The target is the YdhG-like domain-containing protein from Dietzia timorensis; the chain shown may be one domain of it. The binder is a 76-residue minibinder built from helices.

Target sequence: MAKPTTIDEYIAPLTPEQAESIEEFRRLGHSAVPDAEEAVKWGHPAIVHPRGTILFVFSAHAKHASIAFTPSTREHFDAQLTDYSTGKGSVKLPYTQEIPSALIKEMMSFRLREFEDDGVLWM

Starting binder sequence: SNHLTDEELADEYPPEAIDAMFEVRDRALREGLTRAEFQRLKEEKAREFARISPALARQFLSMFEENPEFLKRLPQ

This is the structural model for those sequences.
């Protein structure tokens, strides 16, 4: 099967719970980021700023969804993320828990502001 | 979290590769690595990923290839 090139193509083979999570991140991304552009980066959904930087990348896995931000964004929310497994920029969201949509949207908004106000790029 | 099997690592691929990319980037900046030292560090990590999956190694390396401007942040 060909690798997906759109988020719709990425979602198509997913289970219902996987698709629901990806669609929620997608919805939140468009809510938090005016004029958000969609992309597929390294085989996974991404929201890209119109000026070209990746804002965040999200993915579905067997037992959890994941969303990755810059380390500066992820670290800013350390106190609110103690109940989740995290990496340098990533947050894992088990399908057995409700997505904390308000927190995720806050993180998305923070990532947008750090780029627009402070020039923090993805790389 | 617990030690992951090779199959569980494959399931985690985009988060692990992205997190590793950030770790390599941040180490290069923190330690003031030259471009040559950074290339060696990047290749070393890619070889570690290749033992799990050649696809993970290629994915990891592509994150840097798609952002060539990063090298300008490092000393010659």
């Amino acid at each position: 099967m060909a690798k997906p090139t759109t988020i719709d193509e990425y979602i198509a083979p997913l289970t219902p719970e996987q698709a629901e999570s990806i669609e929620e991140f997608r919805r939140l991304g468009h809510s938090a980021v005016p004029d958000a552009e969609e992309a597929v980066k390294w085989g996974h959904p991404a929201i890209v700023h119109p000026r070209g930087t990746i804002l965040f990348v999200f993915s579905a896995h067997a037992k959890h969804a994941s969303i990755a931000f810059t380390p500066s964004t992820r670290e800013h929310f350390d106190a609110q993320l103690t109940d989740y497994s995290t990496g340098k920029g990533s947050v894992k969201l088990p399908y057995t828990q409700e997505i904390p949509s308000a927190l995720i949207k806050e993180m998305m908004s923070f990532r947008l502001r750090e780029f627009e106000d402070d020039g923090v790029l993805w790389m | 979290s617990n030690h992951l099997t090779d199959e569980e690592l494959a399931d985690e691929y985009p988060p692990e590769a992205i997190d590793a990319m950030f770790e390599v980037r941040d180490r290069a900046l923190r330690e003031g690595l030259t471009r040559a030292e950074f290339q060696r560090l990047k290749e070393e990590k890619a070889r570690e990923f290749a033992r799990i999956s050649p696809a993970l190694a290629r994915q990891f390396l592509s994150m840097f290839e798609e952002n060539p401007e990063f090298l300008k942040r490092l000393p010659q």

The site is a strand surface edged by loops. Trp42, His44, Val57, Ser59 and Ala68 of the target line its middle, and His61 and Ala62 sit in a neighbouring loop. Along one side run Lys88, Gly89, Ser90 and Lys92, and the chain's last residues, Leu121, Trp122 and Met123, close another. The binder's first helix lies over most of this surface, while its third helix and the loop after it reach Trp42 and Met123.

Structures and binding outcomes alike are computed from predicted interfaces; none has been measured. Each round below tests one or two substitutions on the baseline, the best design so far.

## Round 1: Met63Phe

Met63, on the binder's third helix, lies against the target's Trp42. The substitution exchanges its flexible side chain for a rigid aromatic ring. The variant is predicted to bind more weakly, so the baseline is unchanged. Phe63 still meets Trp42, but elsewhere the binder's Glu12 loses a hydrogen bond to the target's His64, and Pro15 and Ile18 lose contact with Ser66 and Val57. The bulkier ring probably fits less easily here.

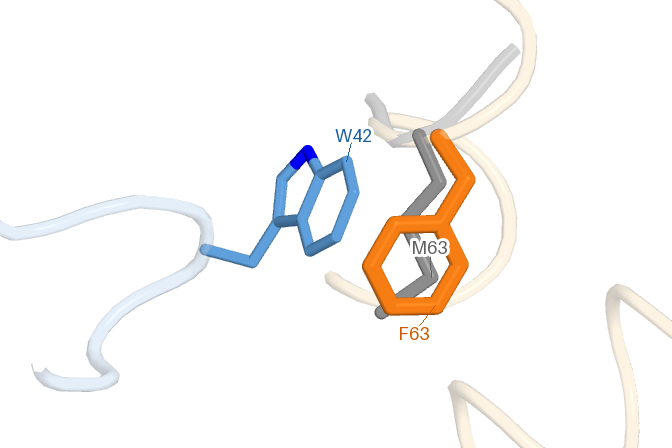
Met63Phe beside target residue Trp42, with the old side chain in gray, the new one in orange and the target's residues in blue. The close-ups each come from a single predicted structure, whose polar contacts are dashed; some don't hold up in repeat predictions, and the text doesn't count them.

## Round 2: Asp11Asn and Phe64Ser

Asp11, on the first helix, makes a backbone hydrogen bond to the target's His61, and its side chain bonds to the backbone of Ala62. Phe64, on the third helix, rests against the target's Met123. Asn removes a charge at the first position; Ser removes a large ring at the second. Together they give a predicted gain in binding, and the pair becomes the new baseline.

Asn11 now makes a backbone hydrogen bond to His44, and Ser64 has no steady contact with the target. The binder's Phe22 reaches Met123, while the salt bridge to the target's Lys92 passes from Glu12 to Glu16. Phe22 may thus make up for the lost ring, though the pair cannot show which substitution matters.

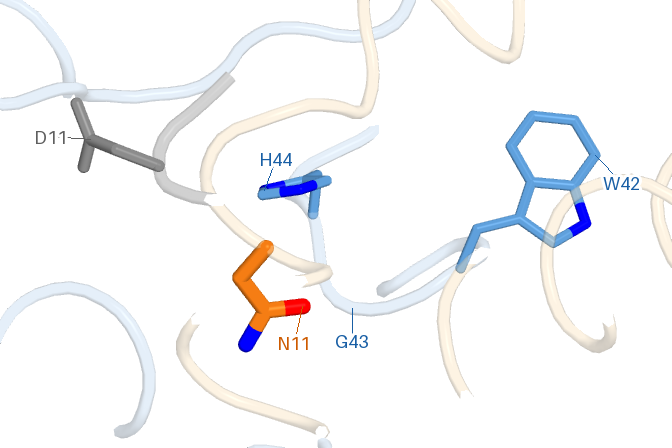
Asp11Asn, with the old binder laid onto the new pose, near target residues Trp42, Gly43 and His44.

## Round 3: Glu7Tyr and Asn67Leu

Glu7, early in the first helix, only grazes the target's Lys3. Asn67, in the loop after the third helix, touches Leu121 and Met123, and its side chain hydrogen-bonds to the backbone of Met123. Tyr and Leu replace them. A large predicted loss follows, and the baseline stands.

The binder shifts on the target. Tyr7 meets Pro13, and Leu67 keeps only Met123. Arg25 loses its bond to the backbone of Met123, and Glu66 leaves Ile54 and Trp122. Leu cannot replace the hydrogen bond of Asn, a likely part of the cost, but the two effects are not separated here.

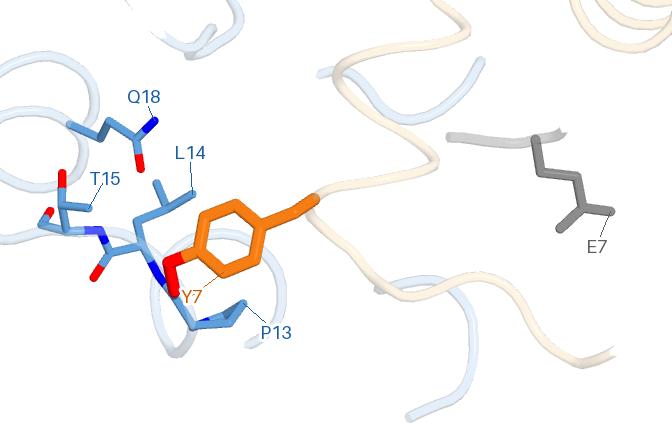
Glu7Tyr, with the old binder laid onto the new pose, near target residues Pro13, Leu14, Thr15 and Gln18.

## Round 4: Asp26Arg and Glu66Arg

Asp26, on the first helix, forms a salt bridge with the target's Lys88. Glu66, in the loop after the third helix, lies against Ile54 and Trp122. Both acids become Arg. The double variant is predicted to bind much more weakly and is not carried forward. Neither new side chain is placed with enough certainty for its contacts to be read. Positive charge near Lys88 would be expected to repel, though the share of each substitution is unknown.

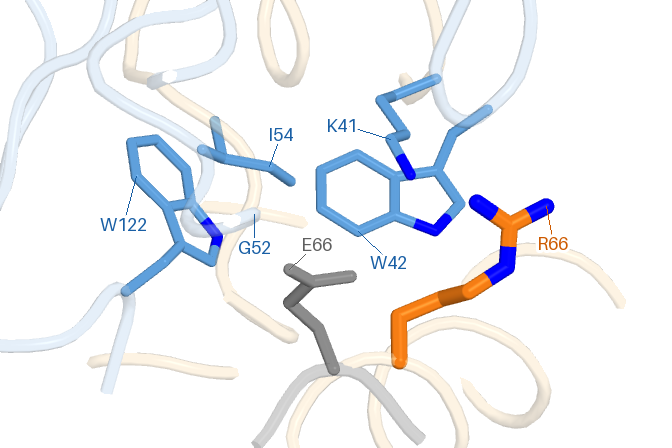
Glu66Arg, laid onto the earlier design's pose, near target residues Lys41, Trp42, Gly52, Ile54 and Trp122.

## Round 5: Arg27Lys

Arg27, near the end of the first helix, has no steady contact with the target, and Lys preserves its positive charge. Predicted binding is essentially unchanged, and the baseline is kept. Lys27 makes no steady contact either, which fits a position outside the interface.

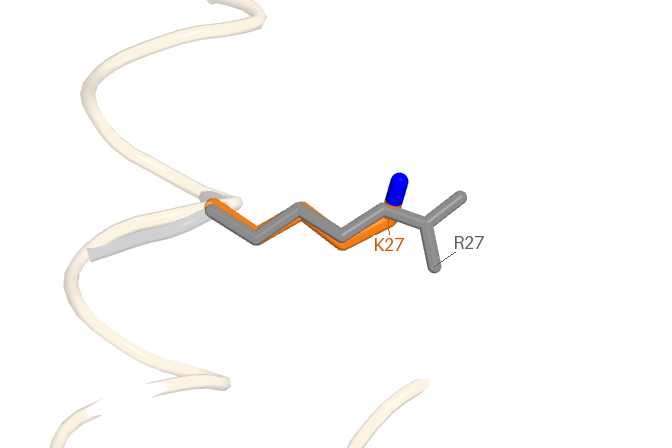
Arg27Lys, where no target residue is close enough to be drawn.

## Round 6: Asn67Leu

This substitution appeared in Round 3 and is now tested alone. In the baseline, Asn67 touches the target's Leu121 and Met123 and hydrogen-bonds through its side chain to the backbone of Met123. Again there is a large predicted loss, and the baseline remains.

Leu67 retains only the Met123 contact. The binder's Glu69 moves against Leu121, while Arg25 and Glu66 lose the same contacts as in Round 3. Asn67Leu is thus costly without any change at Glu7. The missing polar group is the likely reason.

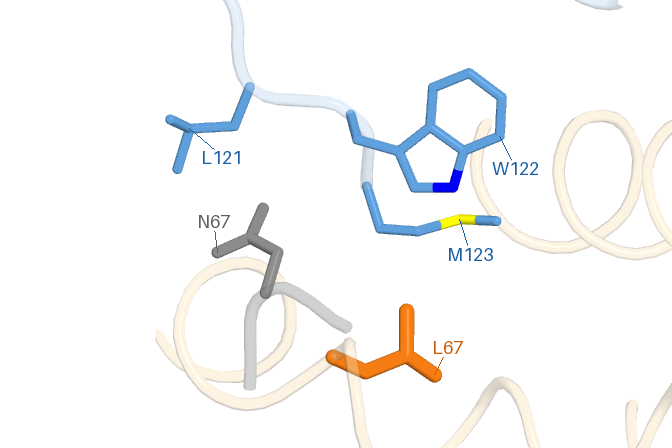
Asn67Leu near target residues Leu121, Trp122 and Met123.

## Round 7: Met21Lys

Met21, on the first helix, makes only slight contact with the target's Met123. Lys brings a positive charge to this spot. The variant is predicted to bind far more weakly, leaving the baseline in place. The position of Lys21 is too uncertain to interpret. A charged group probably suits the neighbourhood of Trp122 and Met123 poorly, but so slight a contact does not explain so large a loss.

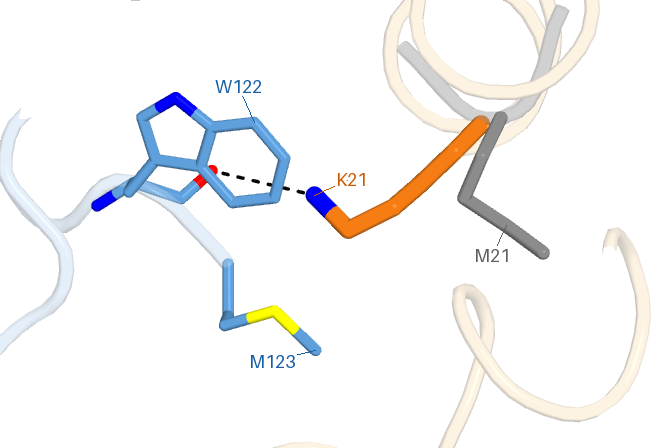
Met21Lys near target residues Trp122 and Met123.

## Round 8: Glu23Tyr

Glu23, also on the first helix, lies against the target's Lys88. Tyr is larger and carries no charge. The predicted loss is large, and the substitution is dropped. No reliable placement emerges for Tyr23. Losing a negative charge beside a lysine is the plainest explanation.

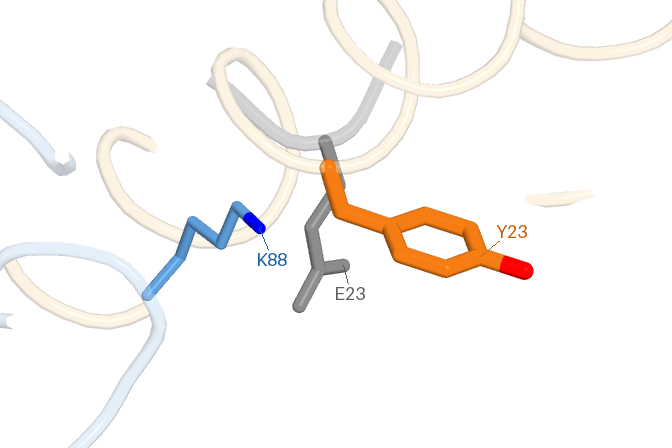
Glu23Tyr near target residue Lys88.

## Round 9: Asp26Tyr

Asp26 both touches the target's Lys88 and forms a salt bridge with it. Tyr offers an aromatic ring instead. This variant, too, is predicted to bind much more weakly than the baseline, which stays. Tyr26 still touches Lys88, but the salt bridge is gone. Contact alone apparently does not replace the opposite charge.

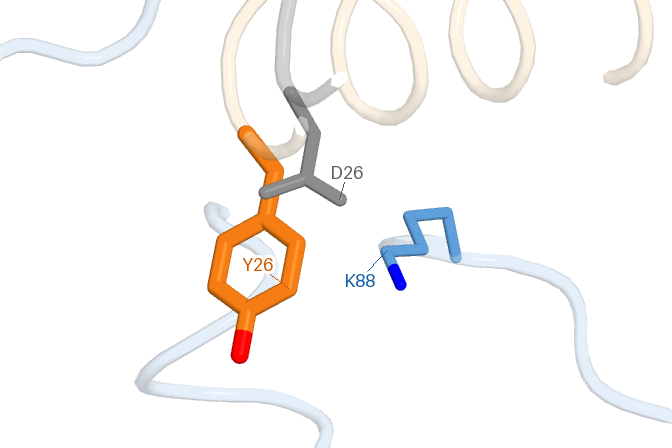
Asp26Tyr near target residue Lys88.

## Round 10: Ile18Leu

Ile18 sits at the middle of the first helix's contact surface, against the target's Trp42, Val57, Ala68 and Trp122. Leu has the same number of carbons but branches at a different point. Despite that similarity, the predicted loss is large, and Ile18 stays in the baseline. Leu18 keeps the two tryptophans but loses Val57 and Ala68, and the binder's Arg25 loses its bond to the backbone of Met123. The side chain's shape, rather than its greasiness, seems to matter.

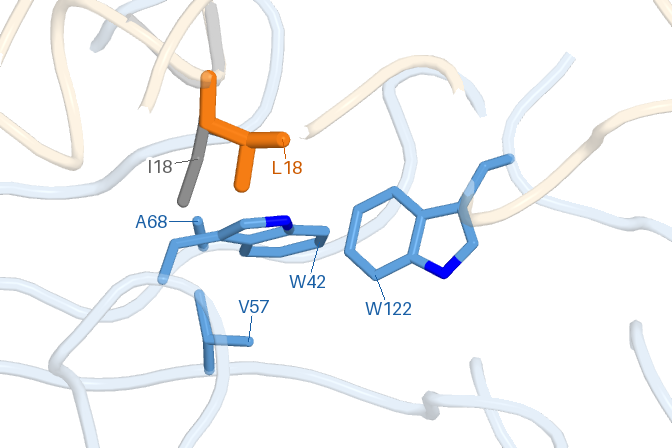
Ile18Leu near target residues Trp42, Val57, Ala68 and Trp122.

## Round 11: Asp19Leu

Asp19, on the first helix, lies against the target's Gly87 and Lys88. Its side chain hydrogen-bonds to the backbone of Lys88, Gly89 and Ser90, and to the side chain of Ser90. Leu is similar in size but nonpolar. It is predicted to weaken binding greatly, and the baseline holds. Leu19 cannot be placed with confidence. It can form none of those hydrogen bonds, which probably accounts for much of the loss.

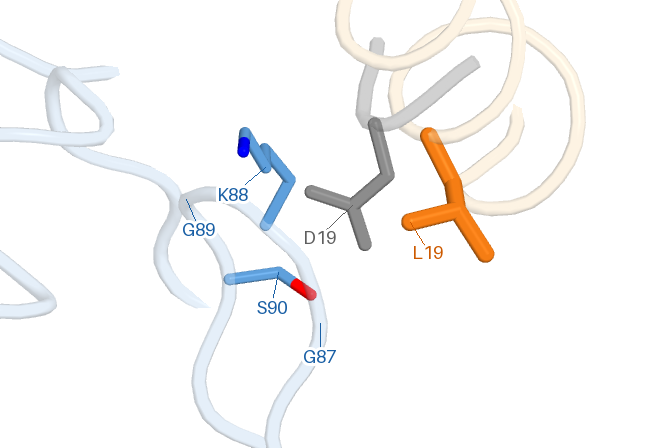
Asp19Leu, laid onto the earlier design's pose, near target residues Gly87, Lys88, Gly89 and Ser90.

## Round 12: Pro14Leu

Pro14, toward the start of the first helix, touches the target's His44. Leu is longer and more flexible. The variant is predicted to bind more tightly, and Leu14 enters the baseline. It reaches Trp42 as well as His44, while the binder's Glu66 gains a salt bridge with Lys41 and contact with Trp42. The longer nonpolar side chain likely covers more of the tryptophan.

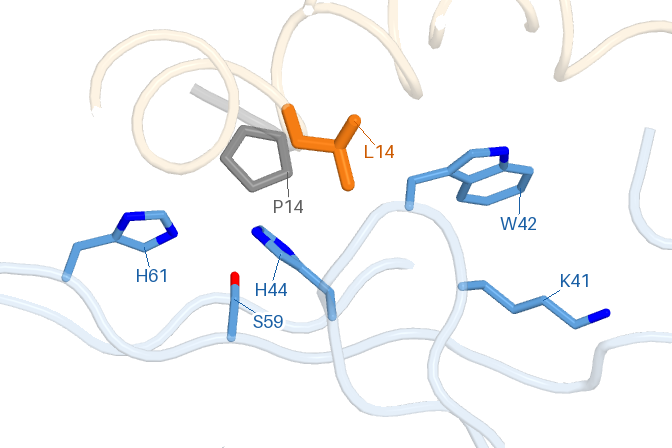
Pro14Leu near target residues Lys41, Trp42, His44, Ser59 and His61.

## Round 13: Leu71Pro

Leu71, on the fourth helix, has no steady contact with the target. Pro is more rigid and often disfavoured within helices. Predicted binding nevertheless stays about level, and the baseline keeps Leu71. Pro71 touches nothing on the target either, although the binder's Glu7 gains a salt bridge with Lys3. Distance from the interface probably explains the tolerance.

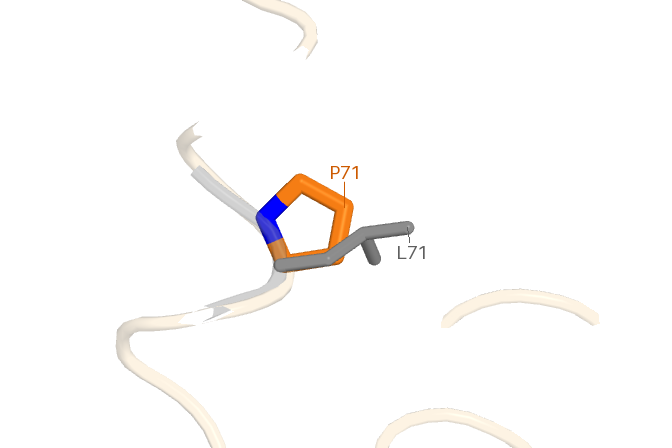
Leu71Pro, where no target residue is close enough to be drawn.

## Round 14: Asp19Glu and Glu23Thr

Asp19 holds the Gly87 to Ser90 stretch of the target through the contacts described in Round 11. Glu23 forms a salt bridge with Lys88. Glu lengthens the first side chain, and Thr removes the charge of the second. The pair brings a large predicted loss and is rejected.

Glu19 keeps all of Asp19's contacts, whereas Thr23 touches Lys88 without a salt bridge. The binder's Pro15, Glu16 and Ile18 also lose contacts with Ser66, Lys92 and Trp42. The lost charge at position 23 is a likely contributor, but the pair leaves the cost of Glu19 open.

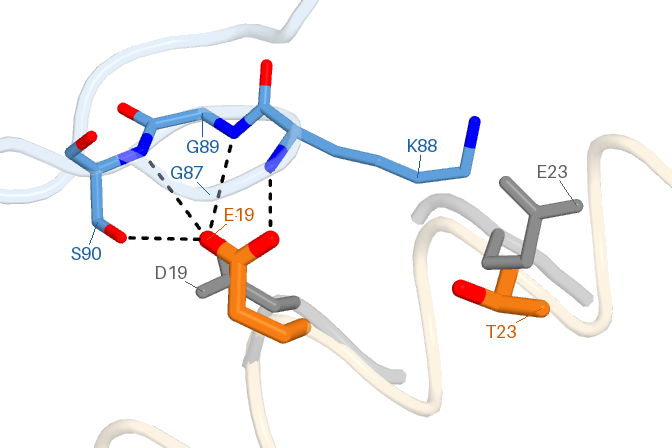
Asp19Glu and Glu23Thr near target residues Gly87, Lys88, Gly89 and Ser90.

## Round 15: Gln59Met

Gln59, on the third helix, lies against the target's Trp42 and hydrogen-bonds through its side chain to that residue's backbone. Met gives up the polar group for a nonpolar chain. The result is a predicted gain, and Met59 joins the baseline.

Met59 makes only light contact with Trp42 and His44. Hydrogen bonds from the binder's Asn11, Glu12 and Ser62 to His44, His61 and Trp42 also disappear. A nonpolar side chain may suit the edge of Trp42, but the contacts do not explain the improvement.

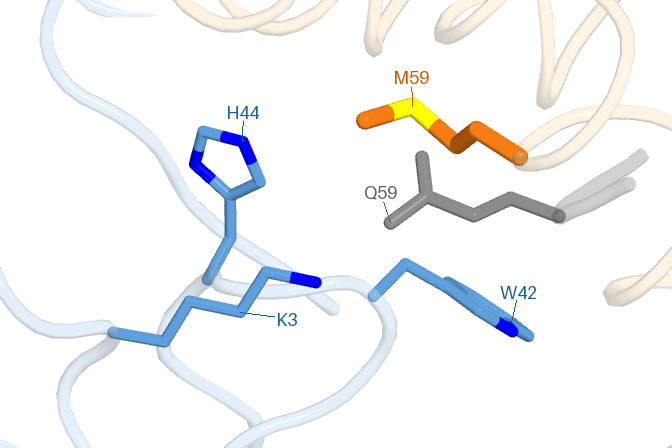
Gln59Met near target residues Lys3, Trp42 and His44.

## Round 16: Leu14Tyr

Leu14, carried since Round 12, touches the target's Trp42 and His44. Tyr adds an aromatic ring and a hydroxyl group. The two versions are predicted to bind about equally well, so Leu14 is retained. Tyr14 extends to Val57 and Ser59, but the binder's Ile18 loses Val57 and Ala68. The new contacts may simply offset the lost ones.

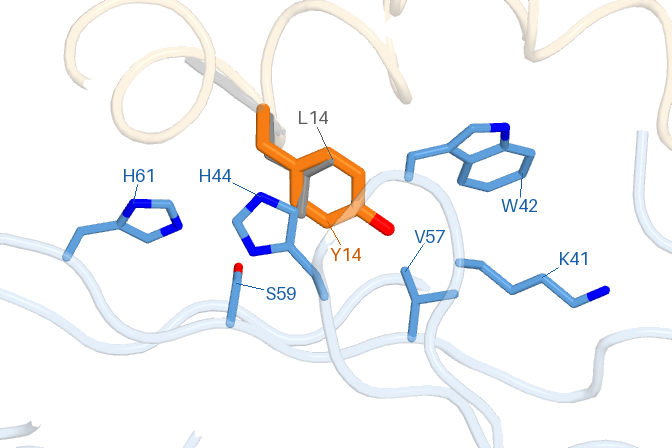
Leu14Tyr near target residues Trp42, His44, Val57, Ser59, His61 and Lys41.

## Round 17: Asn11Asp

Asn11 hydrogen-bonds to the target's His44, touches it, and makes a backbone hydrogen bond to His61. This substitution restores the original Asp. There is no clear predicted change, and Asn11 stays. Asp11 keeps His44 but loses the bond to His61, while the binder's Met63 gains Met123. Both side chains can hydrogen-bond to His44, which may be why either serves.

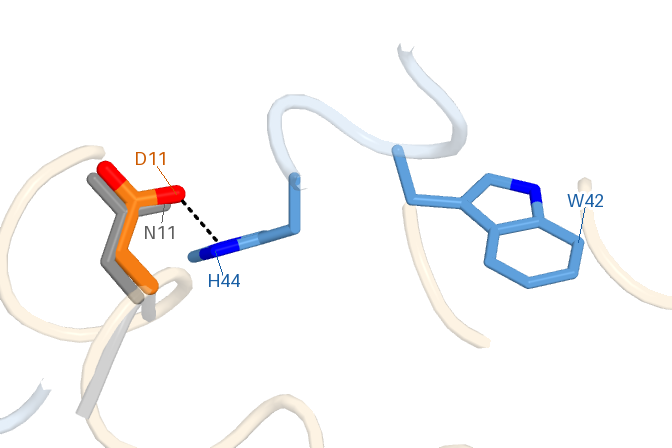
Asn11Asp near target residues Trp42 and His44.

## Round 18: Phe70Met

Phe70, on the fourth helix, only brushes the target's Met123. Met is nonpolar too, but has no ring. Predicted binding holds steady, and the baseline is not altered. Met70 touches Met123 just as lightly, and the binder's Ser62 gains a hydrogen bond to Trp42. So marginal a contact probably has little influence.

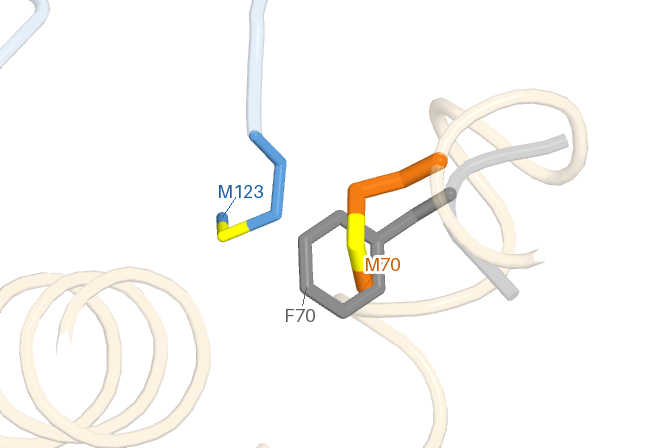
Phe70Met near target residue Met123.

## Round 19: Glu12Asp and Asn67Ile

Glu12, on the first helix, lies against the target's His61. Asn67 hydrogen-bonds through its side chain to the backbone of Met123. Asp shortens the first side chain, and Ile makes the second nonpolar. Together they are predicted to weaken binding, and the baseline is unchanged. Asp12 scarcely reaches His61; Ile67 touches Met123 without the hydrogen bond, and Glu69 gains Leu121. The loss of that bond may again contribute, though Glu12Asp is not tested alone.

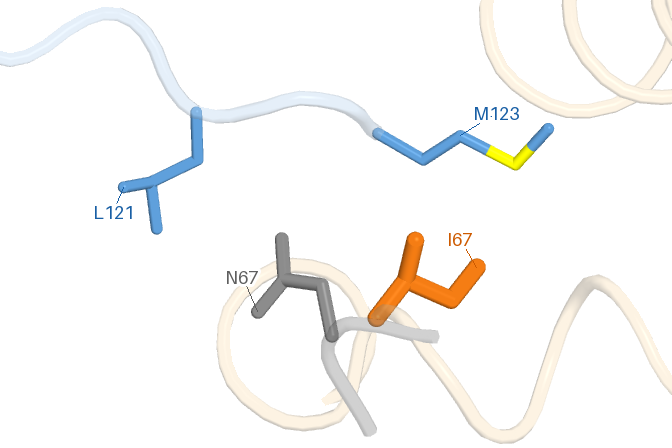
Asn67Ile near target residues Leu121 and Met123.

## The final design

The best design is the baseline from Round 15, carrying Asp11Asn, Phe64Ser, Pro14Leu and Gln59Met. It is predicted to bind far more tightly than the starting design.

Final binder sequence: SNHLTDEELANEYLPEAIDAMFEVRDRALREGLTRAEFQRLKEEKAREFARISPALARMFLSMSEENPEFLKRLPQ

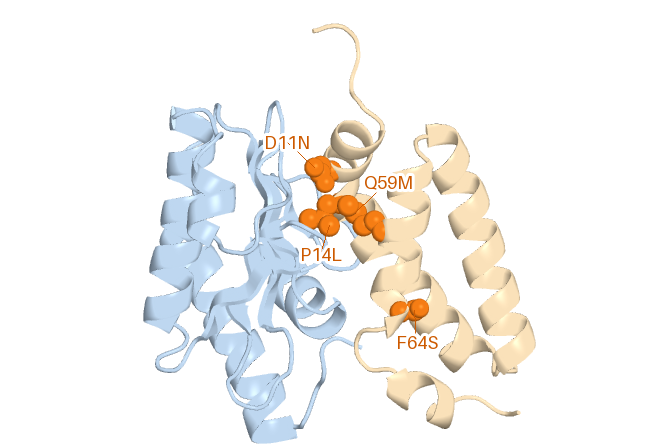
The whole final complex, with the target in pale blue, the binder in pale orange, and the side chains that differ from the start as orange spheres.

## What this target wants from a binder

The predictions favor a first helix with an acidic side and a nonpolar side. Glu23 and Asp26 face the target's Lys88 and should stay negative: uncharged replacements at either position go with large losses, and so does the pair that puts Arg at position 26. Asp19 should keep its hydrogen bonds to the Lys88 to Ser90 stretch. Leu fails there, while Glu remains unresolved because it was tried only alongside Glu23Thr.

On the nonpolar side, position 18 favors Ile over Leu. Position 14 favors Leu over Pro, with Tyr about as good as Leu. Phe22 covers Phe69, Trp122 and Met123 of the target and is best kept, though no substitution tests it. Met21 should not become Lys.

Beyond the first helix, Met63 is preferred to Phe, and Met59 to Gln, the latter without a clear reason in the contacts. Asn67 should keep its polar side chain: Leu alone is very costly, and Ile does poorly in company with Glu12Asp. Asn and Asp appear interchangeable at position 11, at least in the later baseline, and the value of Ser64 on its own is unknown. Positions 27, 70 and 71 tolerate the changes tried, so they offer little leverage.

The main things to avoid are positive charge near Lys88, loss of the acids that face it, and nonpolar replacements where a side chain bonds to the target's backbone at Lys88 to Ser90 or Met123. Gln59Met is a reminder that this last rule has exceptions.